Biochemist: The target is the N-terminal region protein of an ISAon1 family transposase from Bacteroides, possibly just one domain of it.

Target sequence: MEYFEISGWHDDSVKLEVWLDEKHYLERSDYKSGTVISHGFTDEKVIQDFPLRGKPVYLHVRRRRWYDKATGETFSYTYDDLIYRRNETHS

The starting minibinder, 86 residues long: QEEEEDEEERRLLIYLIYADILRQMMRMAKRRGNSELAERFEEFLERFERLMEEGEEDEEERIELLFSIFLEGLRMFFRAMKKKKQ

Structure prediction before any mutation:
Amino acid sequence: MEYFEISGWHDDSVKLEVWLDEKHYLERSDYKSGTVISHGFTDEKVIQDFPLRGKPVYLHVRRRRWYDKATGETFSYTYDDLIYRRNETHS
Amino acid sequence: QEEEEDEEERRLLIYLIYADILRQMMRMAKRRGNSELAERFEEFLERFERLMEEGEEDEEERIELLFSIFLEGLRMFFRAMKKKKQ
């Protein structure tokens, strides 16, 4: 299952950059019912990787803020939460 | 060599993001009707996920192999998508 959507990329002789937004989807009943909705994005985080081939990679990652209409609360998943949902304990 | 727990979690995060990017590119290829490109990404994903599951005793070798699969897939996608109308 995908966790991010690619919103842009740039590849040249100096570096590779990819822009990633958290997917507008949650595998939750309260999202599917429309109670939990997307409420914008967090500040972007840049994750750097320096592969053996020598060209740096920059991943520009934005997480979503989610709003629960039933409780009035806003929440976000951490980067670890987003990634570990693929390897969730219930898998 | 500074071995912080952040670094190990950061590497795992990077690899899971790489796999997610490959899946997204496969789906984009399917939406564009490019089944040949989508099939290549499906192959990349199978190799990538197998390496993550099986692992290699040499963690640095595993890291290099995972990255090379990702980079090859990404470059193939860029090449395909750069062929916009001439």

Where does it sit?

Structural biologist: Its first and third helices cover hydrophobic strand residues of the target, including I6, W9, I47 and L59. The site also takes in the target's N-terminus, its loop from D49 to P56, and helical I83. None of these binders has been made or assayed, so all structures and binding effects are predictions.

Biochemist: What does L16M do in the binder's first helix?

Structural biologist: The calculation is indifferent. Leucine rests against target I83, and methionine, similarly hydrophobic, does the same. The starting design remains the current lead.

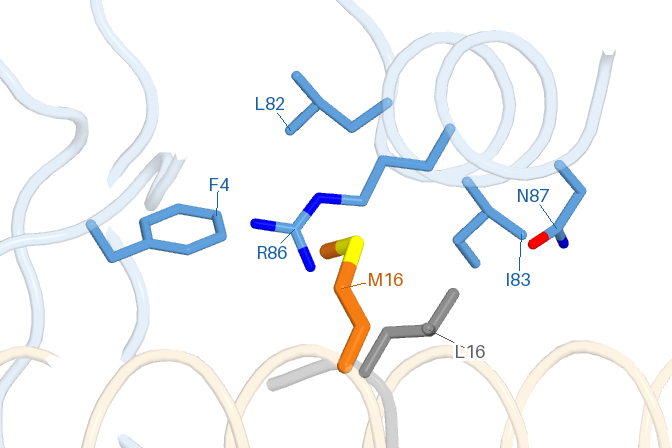
Binder L16M near target F4, L82 and I83, with the old side chain gray, the new one orange and target residues blue. Dashes in these pictures mark polar contacts in a single prediction; a bond that most other predictions lack is treated as absent in the text.

Biochemist: And F67R, in the third helix?

Structural biologist: That is a predicted gain, and it becomes the current lead. Phenylalanine lay against target P51 and V57. Arginine keeps the P51 contact and forms a salt bridge with target D49, so pairing with that acid probably outweighs losing the ring.

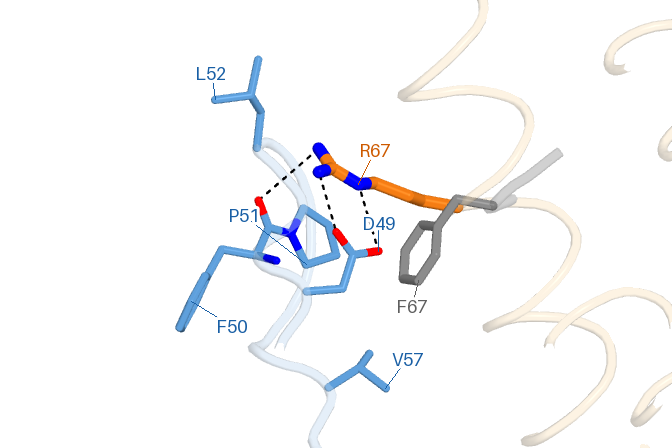
Binder F67R beside target D49, P51 and V57.

Biochemist: What about R27F, in the first helix?

Structural biologist: It brings a large predicted loss. Arginine formed a salt bridge with target E2, despite the like charge of target K23 nearby. Phenylalanine lies against target M1 and E2 but cannot pair with the acid, which likely explains the cost.

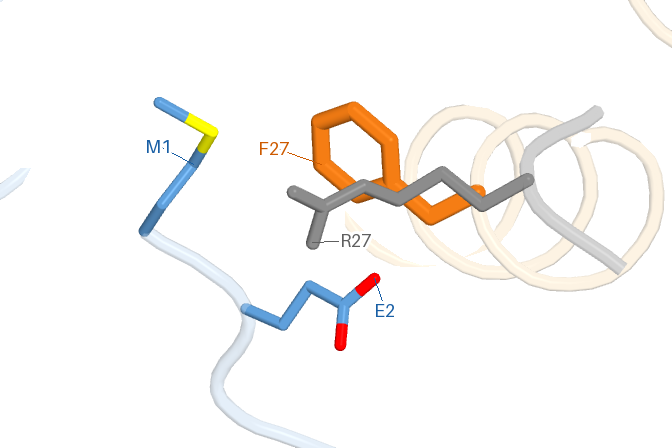
Binder R27F beside target M1 and E2.

Biochemist: How does L16M fare with R67 in place?

Structural biologist: Here the calculation disfavors it. Methionine keeps target I83 and adds F4, but binder Q24 and E64 lose hydrogen bonds to the target backbone, and binder Y18 leaves target V57. Its effect may depend on the surrounding design.

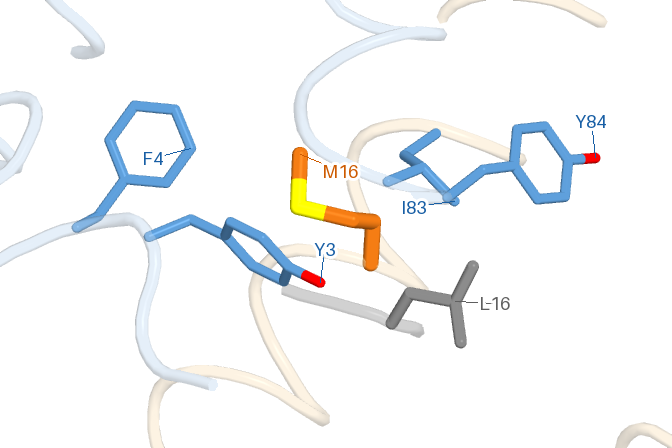
Binder L16M near target F4 and I83.

Biochemist: Suppose it comes with two other first-helix substitutions, as E8R/L13F/L16M?

Structural biologist: The prediction is essentially unchanged, so the current lead stays. Binder position 8 makes no lasting contact either way. F13 retains target I47 and Y79 and exchanges I83 for F4 and V61, while M16 moves from I83 to target Y3, F4 and L82. The hydrophobic contacts are rearranged without net benefit.

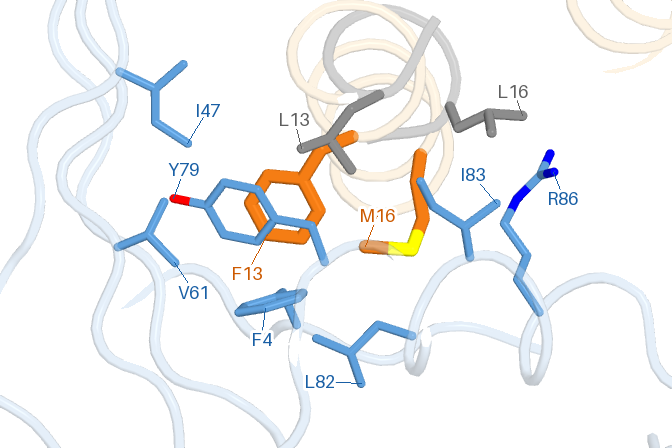
Binder L13F/L16M among target F4, I47, V61, Y79, L82 and I83.

Biochemist: What happens with L12K/D20R/E64K?

Structural biologist: The calculation strongly disfavors it and cannot place the binder reliably. Previously, binder L12 grazed target Y84, D20 hydrogen-bonded to the backbone of target Y3 and F4, and E64 to that of L52 and R53. Reversing both charges could disrupt those bonds, but no single substitution can be blamed.

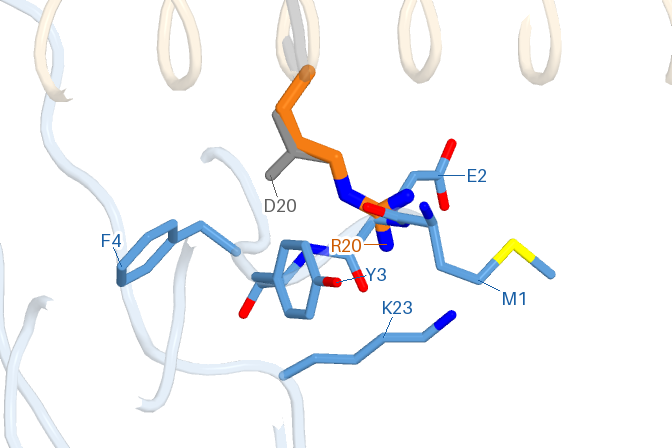
Binder D20R near target E2, Y3 and F4, with the variant overlaid on the earlier design's pose.

Biochemist: And Y18F, in the first helix?

Structural biologist: A predicted loss. Tyrosine hydrogen-bonded to target D49 and touched V57 and L59, whereas phenylalanine keeps only L59. The binder shifts, forming salt bridges to target K45 while its I14 leaves target I47 and D49. The hydroxyl seems to help hold the helix in position.

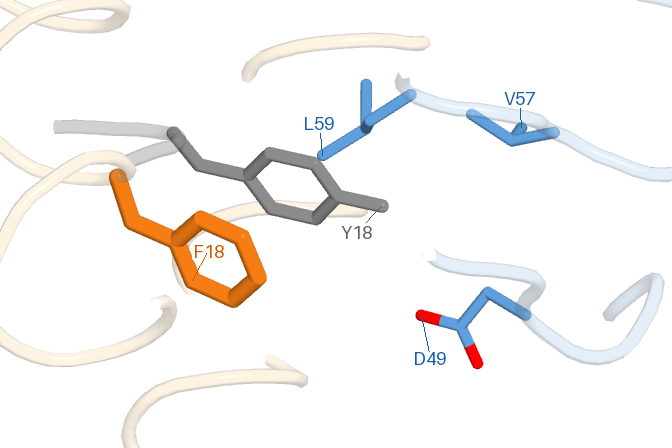
Binder Y18F beside target D49, V57 and L59.

Biochemist: How about R10E/Y15R/D20T, along that same helix?

Structural biologist: This variant is disfavored by the calculation. Binder R10 hydrogen-bonded to the backbone of target Q48, while glutamate only brushes I47. Threonine lacks D20's bonds to the backbone of target Y3 and F4, and binder position 15 stays uninvolved. Either lost anchor could be responsible.

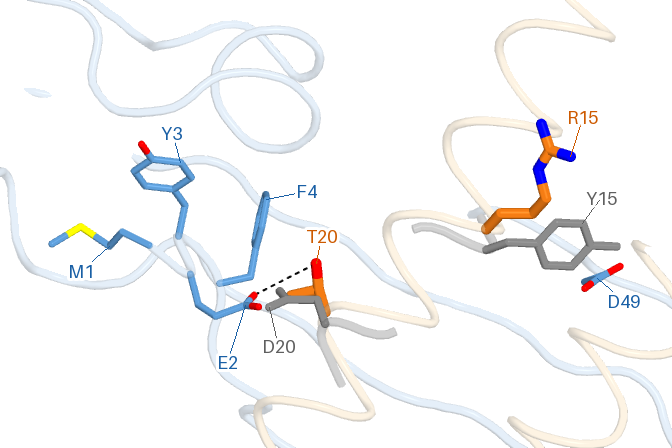
Binder Y15R/D20T with target E2, Y3, F4 and D49.

Biochemist: What comes of E9D/Y15G/F78Y?

Structural biologist: Another predicted loss. Binder E9 had no persistent contact, but aspartate sits near target D80, a possible repulsion. Position 15 still has no partner, though glycine tends to destabilize helices. In the third helix, Y78 meets target W9 as phenylalanine did. These effects cannot be separated.

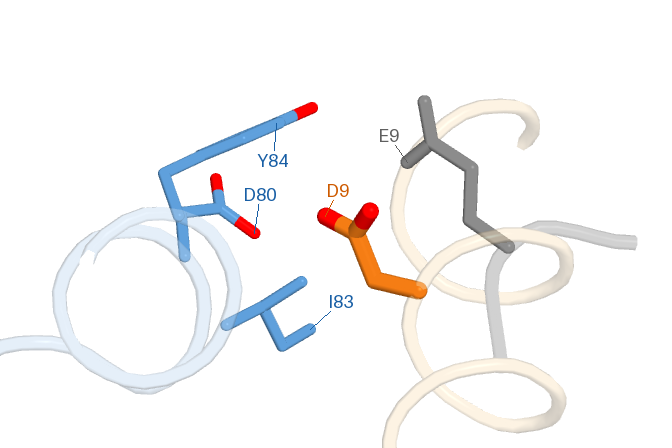
Binder E9D near target D80, I83 and Y84.

Biochemist: And I17L/D20N/E57I?

Structural biologist: The calculation favors it, and all three substitutions enter the current lead. In the first helix, L17 keeps isoleucine's contact with target L59 and adds F4. N20 gives up aspartate's backbone hydrogen bonds and only skims the target's N-terminus, but removes a negative charge near target E2. Binder position 57, in a loop, has no steady partner before or after. Binder R11, I14 and Y15 also gain target F50. Better hydrophobic packing is plausible, though the credit belongs to the set.

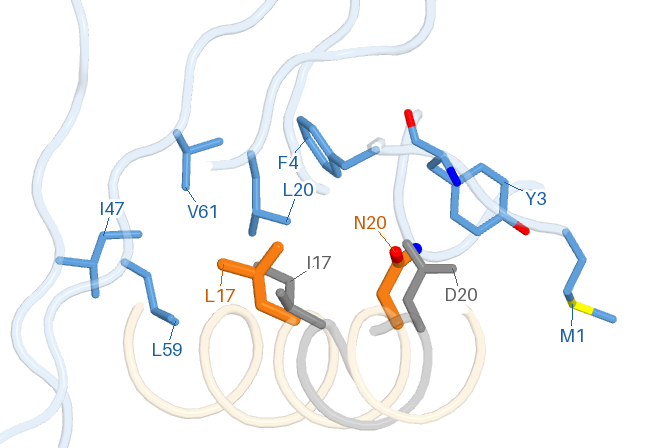
Binder I17L/D20N near target M1, Y3, F4 and L59.

Biochemist: What does L12E/M28R/L71V do?

Structural biologist: It gives a predicted loss. Binder position 12 stays marginal to target Y84. R28 turns methionine's faint contact with target I6 into packing and a backbone hydrogen bond. However, the shorter V71 loses leucine's light touch on target L16 and V57, and binder I21 leaves target V18. Thinner hydrophobic coverage may outweigh the new bond.

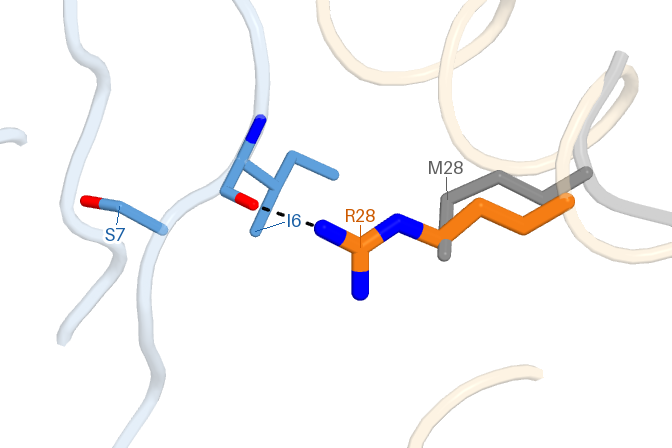
Binder M28R beside target I6 and S7.

Biochemist: What if R67D reverses the charge in the third helix?

Structural biologist: That is disfavored by the calculation. Arginine paired with target D49 and hydrogen-bonded to the backbone of R53 and K55. Aspartate touches target P51 but puts acid beside acid at D49, and binder R11, I14 and Y15 lose target F50. Together with F67R, this suggests that the loop prefers a positive partner here.

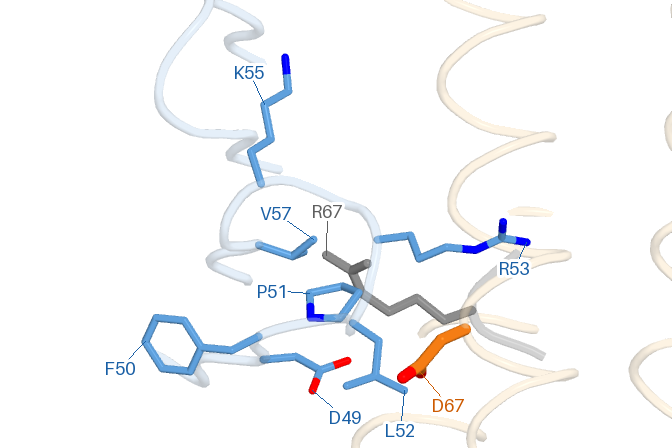
Binder R67D beside target D49, P51, R53 and K55.

Biochemist: And L74M, further along that helix?

Structural biologist: A predicted gain makes this the current lead. Leucine hardly reached target L16 and V18, while the longer, flexible methionine settles against target L16, probably fitting that hydrophobic surface better. Binder R10 also gains a hydrogen bond to the backbone of target D49.

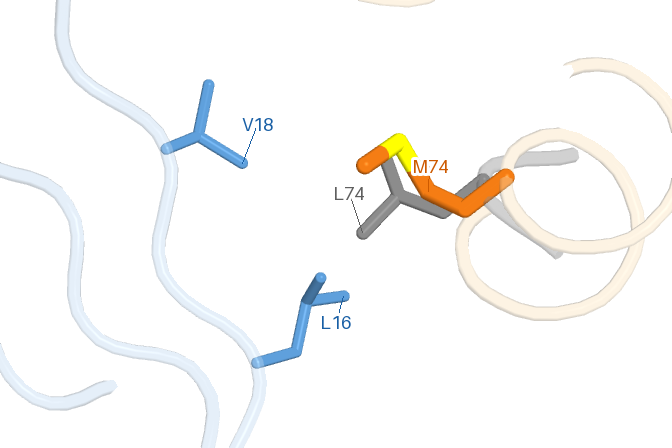
Binder L74M beside target L16 and V18.

Biochemist: What about its neighbor, with R75M?

Structural biologist: The calculation finds no real difference. Neither side chain engages the target consistently in this design, so R75 is kept.

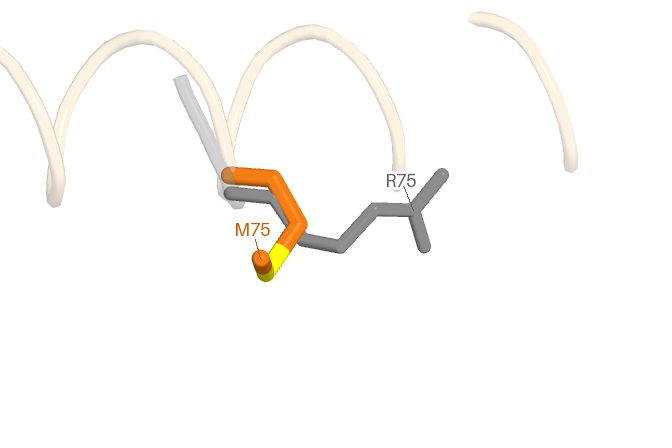
Binder R75M, with no target residue close enough to be drawn.

Biochemist: How does L13T/I14M/Y15F fare in the first helix?

Structural biologist: It is a predicted tie, and is not carried forward. T13 keeps target I83, loses I47 and hydrogen-bonds to Y84. M14 retains target I47 and D49, but both it and F15 lose the F50 contact their predecessors made. Binder Y18 regains target V57 and L59, so the changes may cancel.

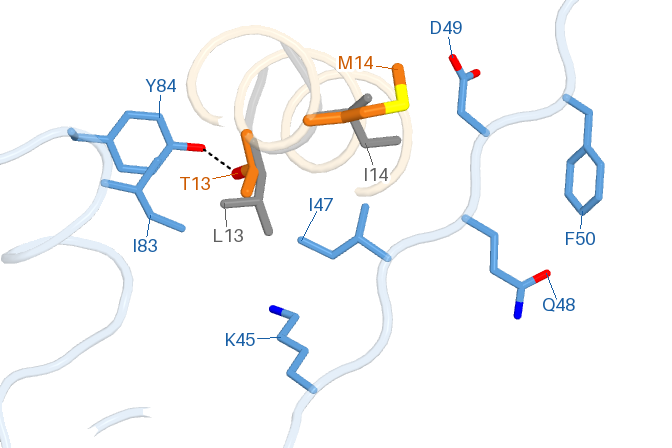
Binder L13T/I14M near target I47, D49, F50, I83 and Y84.

Biochemist: And N20E/E64R/R67Y?

Structural biologist: The result is a predicted loss. E20 touches target E2 as asparagine did, but now with a like charge. R64 loses glutamate's salt bridge to target R53. Y67 lies against target P51 and G54 and keeps the K55 backbone bond, but forfeits the D49 salt bridge. Each worsens charge matching, though their shares are unknown.

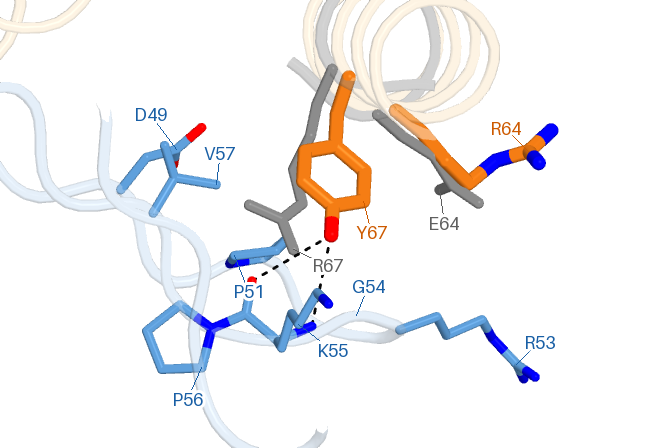
Binder E64R/R67Y near target D49, P51, R53, G54 and K55.

Biochemist: Which design comes out best overall?

Structural biologist: The one carrying I17L/D20N/E57I/F67R/L74M. It shows a large predicted gain over the start, with a confidently modelled interface.

Its sequence: QEEEEDEEERRLLIYLLYANILRQMMRMAKRRGNSELAERFEEFLERFERLMEEGEIDEEERIELLRSIFLEGMRMFFRAMKKKKQ

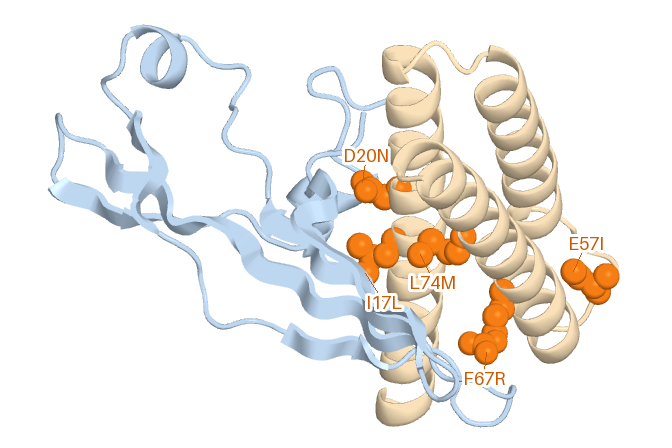
The whole final complex, with the target pale blue, the binder pale orange and side chains that differ from the start as orange spheres.

Biochemist: So what does this target want from a binder?

Structural biologist: The predictions favor a hydrophobic center bordered by matched polar groups. In the first helix, binder L13, I14, L16, L17 and I21 cover target I47, F50, I83, L59 and V18. In the third, binder M74 reaches target L16, while F77 and F78 meet target W9.

The clearest polar preferences are arginine at binder 67 and tyrosine at 18, both engaging target D49, and arginine at 27 for target E2. With support only from combined substitutions, the predictions also favor binder R10 against the target backbone, E64 opposite target R53, and a neutral asparagine at 20. They argue against an acid at binder 67, removing the hydroxyl at 18, or trading the charge at 27 for a ring. Extra hydrophobic contact offers no predicted benefit by itself when polar anchors are lost along the way.